# Editing a nanobody against a Spartinivicinus head-tail joining protein

The target, a head-tail joining protein from Spartinivicinus, or possibly one domain of it: MSFYESLAGTAVNLLQQFGTQTVLIRTTGEEFDPVTGRVTPGTTEQLKTNGVLTSFTKTTETALGGNIVAGDMLLVLSAEVEPLSTDKLLVNGEPWTIVRILPVNPAGTPISYKVQVRK

The starting nanobody: QVQLVESGGGVVQTGDSLMLSCTVSGHIPSNYLTGWFRQTPRKQREFVAAILSNGLRLIYGNSVKGRFTVSRDNAKNMVYLRMNSLKPEDTAVYFCAVILNIGRSYPYEGDVDYWGQGTQVTVSS

The two are predicted to dock like this:
Amino acid sequence: MSFYESLAGTAVNLLQQFGTQTVLIRTTGEEFDPVTGRVTPGTTEQLKTNGVLTSFTKTTETALGGNIVAGDMLLVLSAEVEPLSTDKLLVNGEPWTIVRILPVNPAGTPISYKVQVRK
Amino acid sequence: QVQLVESGGGVVQTGDSLMLSCTVSGHIPSNYLTGWFRQTPRKQREFVAAILSNGLRLIYGNSVKGRFTVSRDNAKNMVYLRMNSLKPEDTAVYFCAVILNIGRSYPYEGDVDYWGQGTQVTVSS
């Protein structure tokens, strides 16, 4: 296990232990499925993970390009699930909108996702 | 070997709730989906809902989202389907299913590795 894989595992455990319940709601409409040759019915997925809402640091503000509006928060999200910008987000049951996603993936190994969220 | 045993089917009225259960016996060494398909006499089996063996991914067909809830009890290795606000069009034979290949985005009938025997749900007007 590489150092970054070990670090990713530690981050997952800390977010499980100290984070709050976070759910990504991912909806797919009807699509043509090229494997089966059929139009698939749509589905709704619930992807359960962990995160923590926190304040932006100067470094994070710079990485996000400075487009932070009053009331925005930073969600540090477990790397167990990769967020999509189109997902709906519940943090401890409260809805938030995903504004921007900054992956934390040194050497290509995802450790966490820093997500700018807005009410 | 892997065996699936459903229970909880029956005859209910429109608007009622019903809970189906599925016991999964045998050992599966990797993550897998357990879920439910349903079949009426003139149609292929339709995907209803599924849950990943670690409990962190729940998938609902859009026809049942908001009305049905899938859940699992890891200690008993059981999967449940709670069906609320039942309609006559929910009348079908419900099959428990295990899918080993979790890489597909839509759980298709042809992806199922193990089937239960099915349990009848009938919703009267």

The starting site ran from Arg38 to Lys48 of the target, mostly strand with a short loop at Pro41 and Gly42. The nanobody's CDR2 and neighboring framework lay along it, pairing backbone to backbone, while CDR3 rested near target Thr40.

All structures and outcomes here were computed, so binding is predicted rather than measured. Every edit was in the nanobody, which is numbered sequentially rather than by an antibody scheme.

## Trial 1: Leu58→Val

Leu58→Val, in CDR2, was predicted to destabilize the complex severely. Leucine had made a backbone hydrogen bond with target Gln46 and packed against target Lys48. The variant could not be placed reliably, but shorter valine may have failed to reach the lysine's hydrocarbon stem. The starting design remained the current lead.

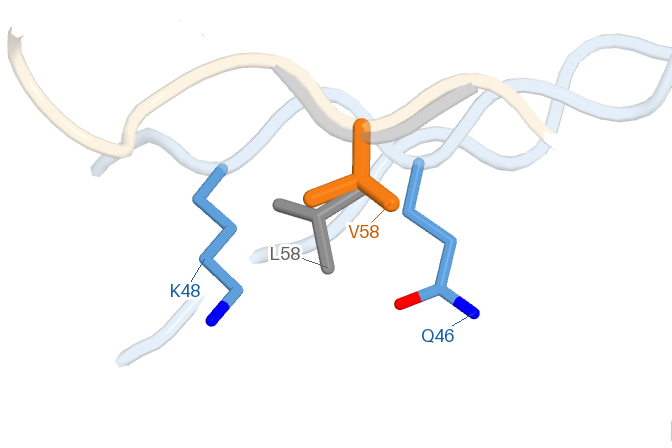
Leu58→Val laid onto the earlier pose, with the old side chain gray, the new one orange, and target Gln46 and Lys48 blue. In every panel, a dashed line is a polar contact in that particular model; the text follows the consensus of the predictions, so the two can differ.

## Trial 2: Leu56→Asn

With Leu56→Asn, also in CDR2, predicted affinity increased. Leucine had offered only a backbone hydrogen bond to target Lys48. Asparagine kept that bond and packed against the lysine too, perhaps because a compact, neutral amide suits this charged spot. Elsewhere, nanobody Tyr108 gained a hydrogen bond to target Thr40. This variant became the current lead.

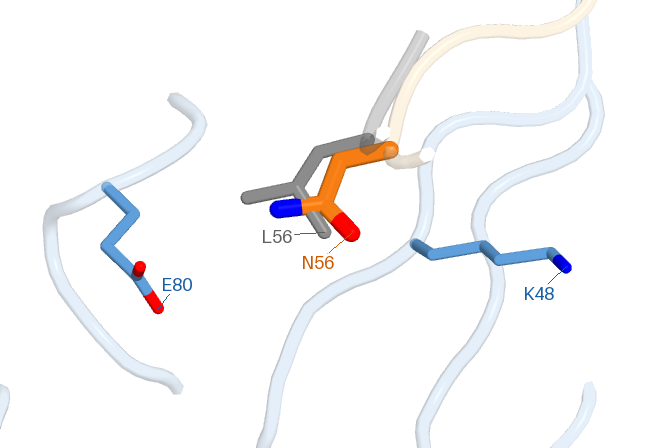
Leu56→Asn with target Lys48 and Glu80.

## Trial 3: Pro107→Phe

Pro107→Phe, in CDR3, outperformed the current lead in silico. Neither residue touched the target consistently, but nearby nanobody Ser105 gained a backbone hydrogen bond to target Thr43. Proline's ring restricts the backbone, so replacing it may have let the loop settle differently. Phe107 was carried forward alongside Asn56.

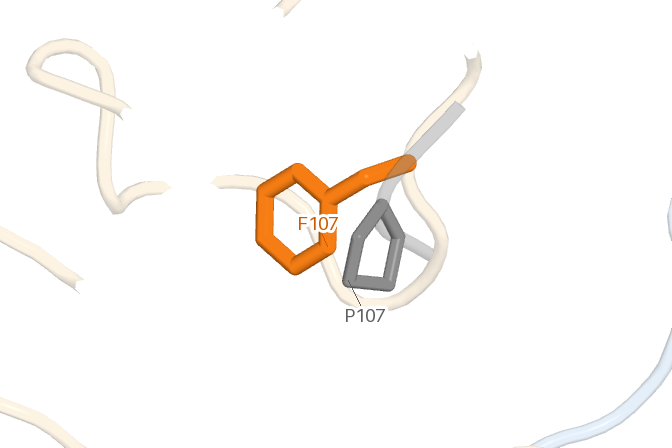
Pro107→Phe, with no target residue close enough to draw.

## Trial 4: Leu58→Ile

The modelled interaction got weaker with Leu58→Ile. The backbone bond to target Gln46 survived, but the packing against target Lys48 disappeared. Isoleucine matches leucine in size yet, like valine, branches right beside the backbone, suggesting that shape mattered as well as hydrophobicity. Leu58 stayed.

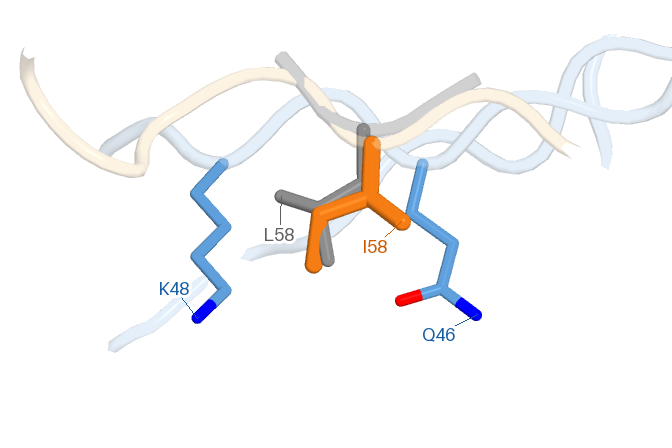
Leu58→Ile with target Gln46 and Lys48.

## Trial 5: Arg57→Tyr

Arg57→Tyr, in CDR2, sharply decreased predicted affinity. Arginine had formed a salt bridge with target Glu45 and packed on target Leu47. Tyrosine has bulk for packing but no positive charge, which may explain why no dependable pose emerged. The edit was dropped.

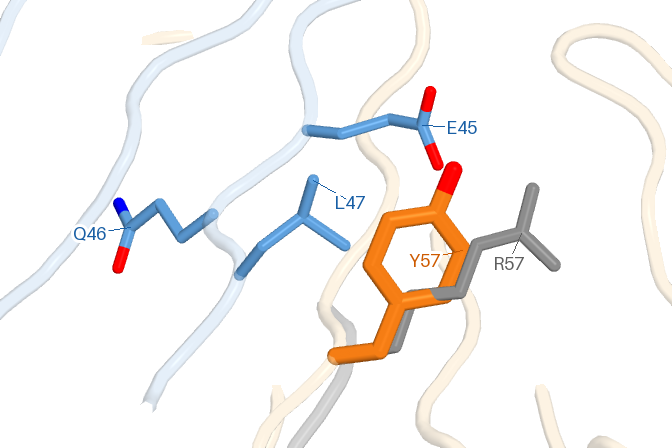
Arg57→Tyr laid onto the earlier pose, with target Glu45, Gln46 and Leu47.

## Trial 6: Arg57→Ser

Arg57→Ser underperformed by a wide margin in silico, leaving the nanobody's position uncertain. Serine can form hydrogen bonds, but it lacks the charge to pair with target Glu45 and probably the length to cover target Leu47. The current lead kept its arginine.

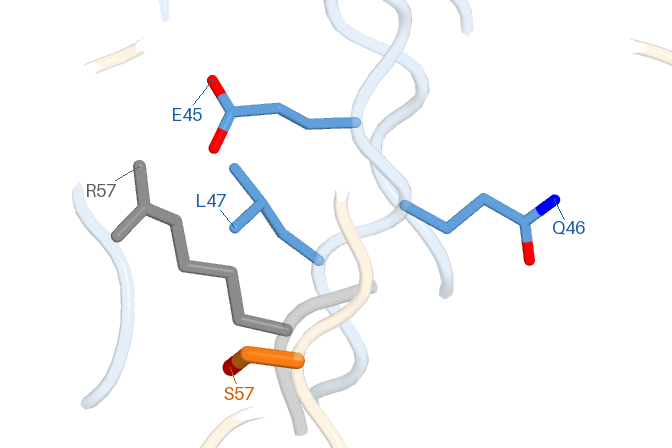
Arg57→Ser laid onto the earlier pose, with target Glu45, Gln46 and Leu47.

## Trial 7: Gly55→Ile + Leu58→Ala + Ser105→Lys + Tyr108→Glu

Gly55→Ile + Leu58→Ala + Ser105→Lys + Tyr108→Glu was predicted to destabilize the complex greatly. In CDR2, Gly55 had only grazed target Lys48, while Leu58 had packed on it. In CDR3, Ser105 and Tyr108 had hydrogen-bonded to target Thr43 and Thr40, respectively.

No reliable pose resulted. Trimming Leu58 was a plausible cause, given the earlier trials, but the edits' effects could not be separated. None was kept.

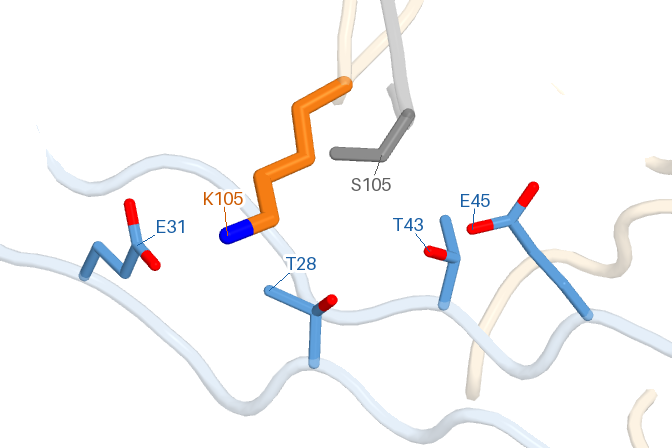
Ser105→Lys laid onto the earlier pose, with target Thr28, Glu31, Thr43 and Glu45.

## Trial 8: Leu58→Asn

Leu58→Asn made the modelled interaction much weaker. As with isoleucine, the backbone bond to target Gln46 remained while the packing on target Lys48 was lost. Asparagine branches where leucine does but is polar, so the position seemed to need both leucine's shape and its nonpolar surface. The current lead was unchanged.

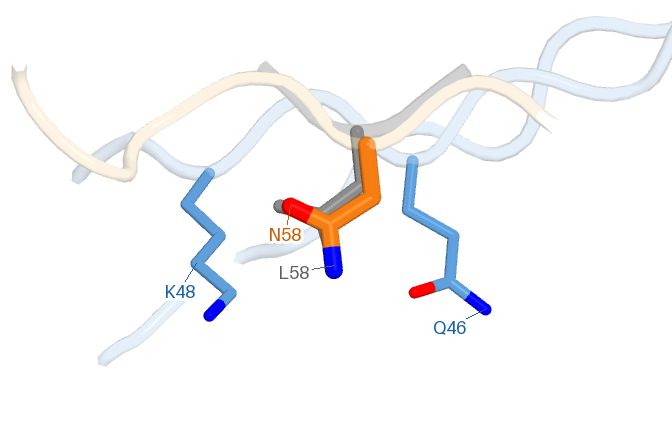
Leu58→Asn with target Gln46 and Lys48.

## Trial 9: Arg57→Val + Leu58→Gln + Ile59→Asp + Tyr106→Ile

Predicted affinity fell steeply with Arg57→Val + Leu58→Gln + Ile59→Asp + Tyr106→Ile, and no trustworthy pose was found. The edits removed the arginine that paired with target Glu45 and the leucine that covered target Lys48. They also put a negative charge where Ile59 had packed on target Thr43 and Glu45, inviting repulsion, and replaced the CDR3 ring resting on target Thr40, Pro41 and Thr43. Any of these could have contributed, and the set was discarded.

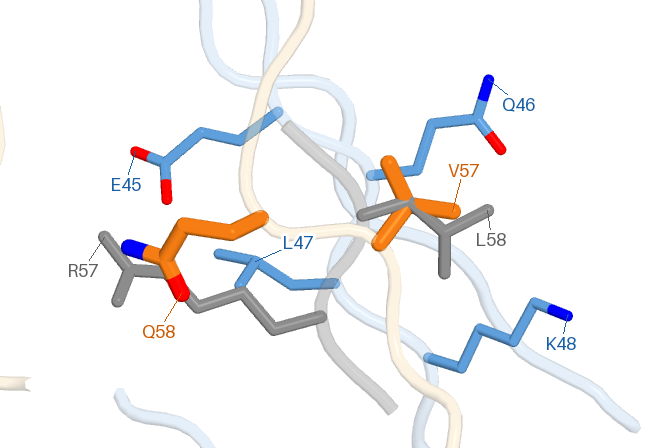
Leu58→Gln and Arg57→Val laid onto the earlier pose, with target Glu45, Gln46, Leu47 and Lys48.

## Trial 10: Arg57→Ala

Arg57→Ala fell far behind the current lead in silico and gave no convincing pose. A lone methyl group can neither form the salt bridge to target Glu45 nor offer much to target Leu47. Aromatic, polar and small replacements had now fared alike, pointing to arginine's charge and reach. Arg57 was retained.

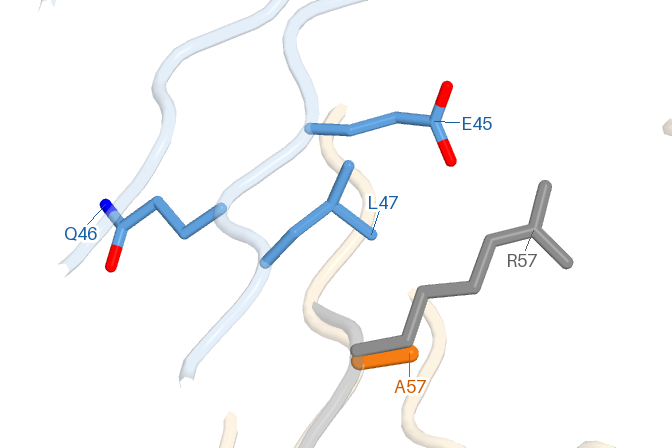
Arg57→Ala laid onto the earlier pose, with target Glu45, Gln46 and Leu47.

## Trial 11: Asn56→Glu

Asn56→Glu was predicted to be strongly destabilizing. Asparagine had packed on target Lys48 and bonded with its backbone. An acid might seem a natural partner for lysine, yet the variant had no well-defined placement. Repulsion from nearby target Glu80 was one possible reason. Asn56 stayed.

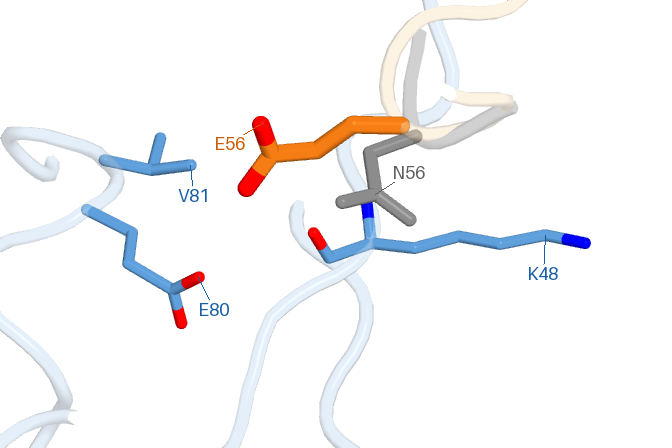
Asn56→Glu laid onto the earlier pose, with target Lys48, Glu80 and Val81.

## Trial 12: Asn56→Val

Predicted affinity decreased with Asn56→Val. Valine preserved the backbone bond to target Lys48 but no longer packed against it, just like the original leucine. Hydrophobicity alone apparently did not secure that contact, and the edit was not kept.

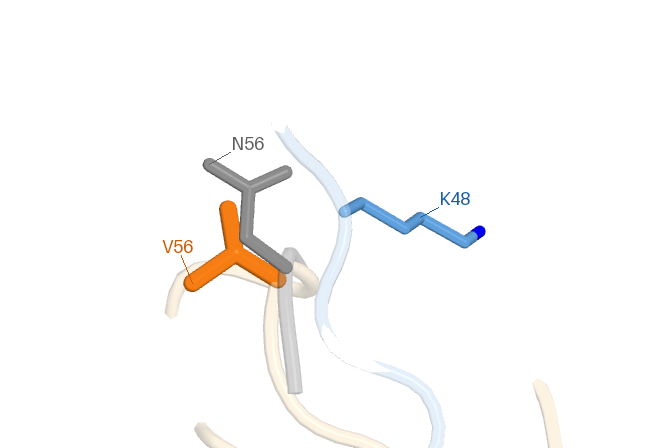
Asn56→Val with target Lys48.

## Trial 13: Asn56→Phe

The modelled interaction weakened drastically with Asn56→Phe. Where asparagine had sat against target Lys48, a large nonpolar ring may have been hard to accommodate, although without a reliable pose no clash could be established. The current lead held.

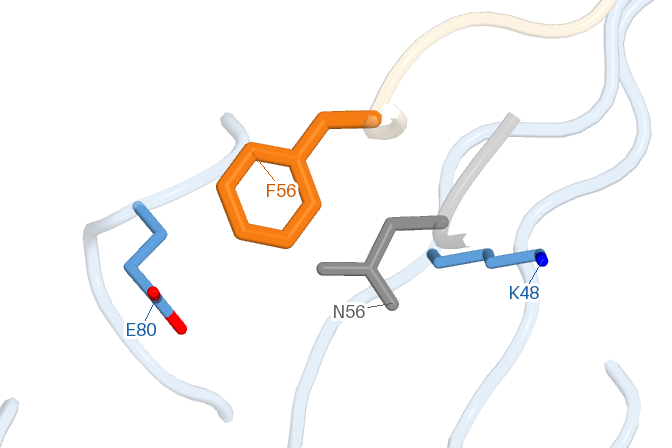
Asn56→Phe laid onto the earlier pose, with target Lys48 and Glu80.

## Trial 14: Tyr106→Asp

Tyr106→Asp, in CDR3, underperformed in silico. Tyrosine had spread across target Thr40, Pro41 and Thr43, whereas short aspartate packed only on Thr40. The nanobody's framework residue Phe47 gained packing on target Thr43, but this apparently did not make up for the lost ring. The edit was set aside.

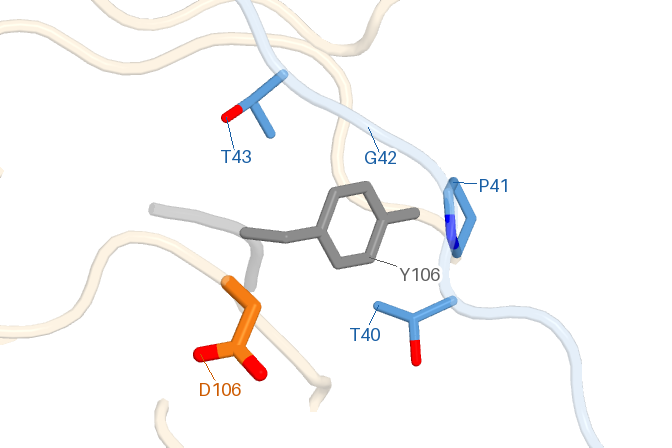
Tyr106→Asp with target Thr40, Pro41, Gly42 and Thr43.

## Trial 15: Tyr32→His + Ser105→Val + Tyr106→Arg + Tyr108→Leu

Tyr32→His + Ser105→Val + Tyr106→Arg + Tyr108→Leu was predicted to stabilize the complex. Arg106 gave up tyrosine's contacts with target Pro41 and Thr43, kept Thr40, and reached a neighboring stretch of the target. There it packed on Thr28 and Glu31, hydrogen-bonded to the Gly29 backbone and formed a salt bridge with Glu31.

Val105 preserved the backbone bond to target Thr43, and framework Phe47 again packed on that threonine. Leu108 packed on target Thr40 in place of tyrosine's hydrogen bond. Position 32, in CDR1, made no lasting contact before or after. Arginine's length and charge offered a plausible explanation, but no edit was tested alone. All were carried forward.

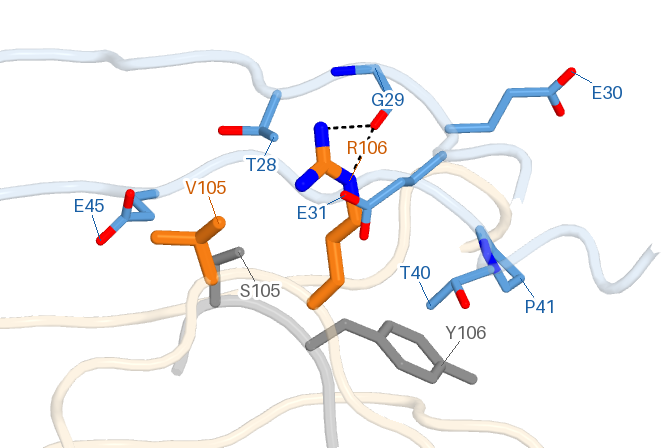
Tyr106→Arg and Ser105→Val with target Thr28, Gly29, Glu30, Glu31, Thr40, Pro41 and Glu45.

## The final design

The best design overall came from trial 15: QVQLVESGGGVVQTGDSLMLSCTVSGHIPSNHLTGWFRQTPRKQREFVAAILSNGNRLIYGNSVKGRFTVSRDNAKNMVYLRMNSLKPEDTAVYFCAVILNIGRVRFLEGDVDYWGQGTQVTVSS

It carried Tyr32→His + Leu56→Asn + Ser105→Val + Tyr106→Arg + Pro107→Phe + Tyr108→Leu. It far outperformed the starting nanobody in silico, and its interface was predicted with confidence.

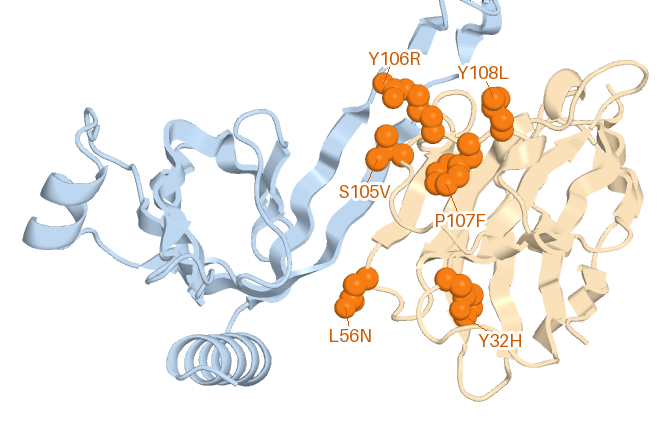
The final complex, with the target pale blue, the nanobody pale orange and side chains that differ from the start as orange spheres.

## What this target wants from a binder

The predictions favor backbone pairing along the target's Gly42 to Lys48 stretch, supplied by nanobody Asn56, Leu58, Tyr60 and Asn62. Side chains still appear decisive: a compact, neutral amide at 56 and leucine at 58 against target Lys48, with a long, positive arginine at 57 for target Glu45 and Leu47. Nanobody Ile59 adds nonpolar packing, though it was never varied alone.

In CDR3, they favor phenylalanine over proline at 107 and a large side chain at 106. Arginine there reaches target Glu31, but its support, like that for Val105 and Leu108, comes only from a combined trial.

They argue against acidic or nonpolar replacements for Asn56, removing the charge at 57, shortening, rebranching or adding polarity to Leu58, and a short acid at 106.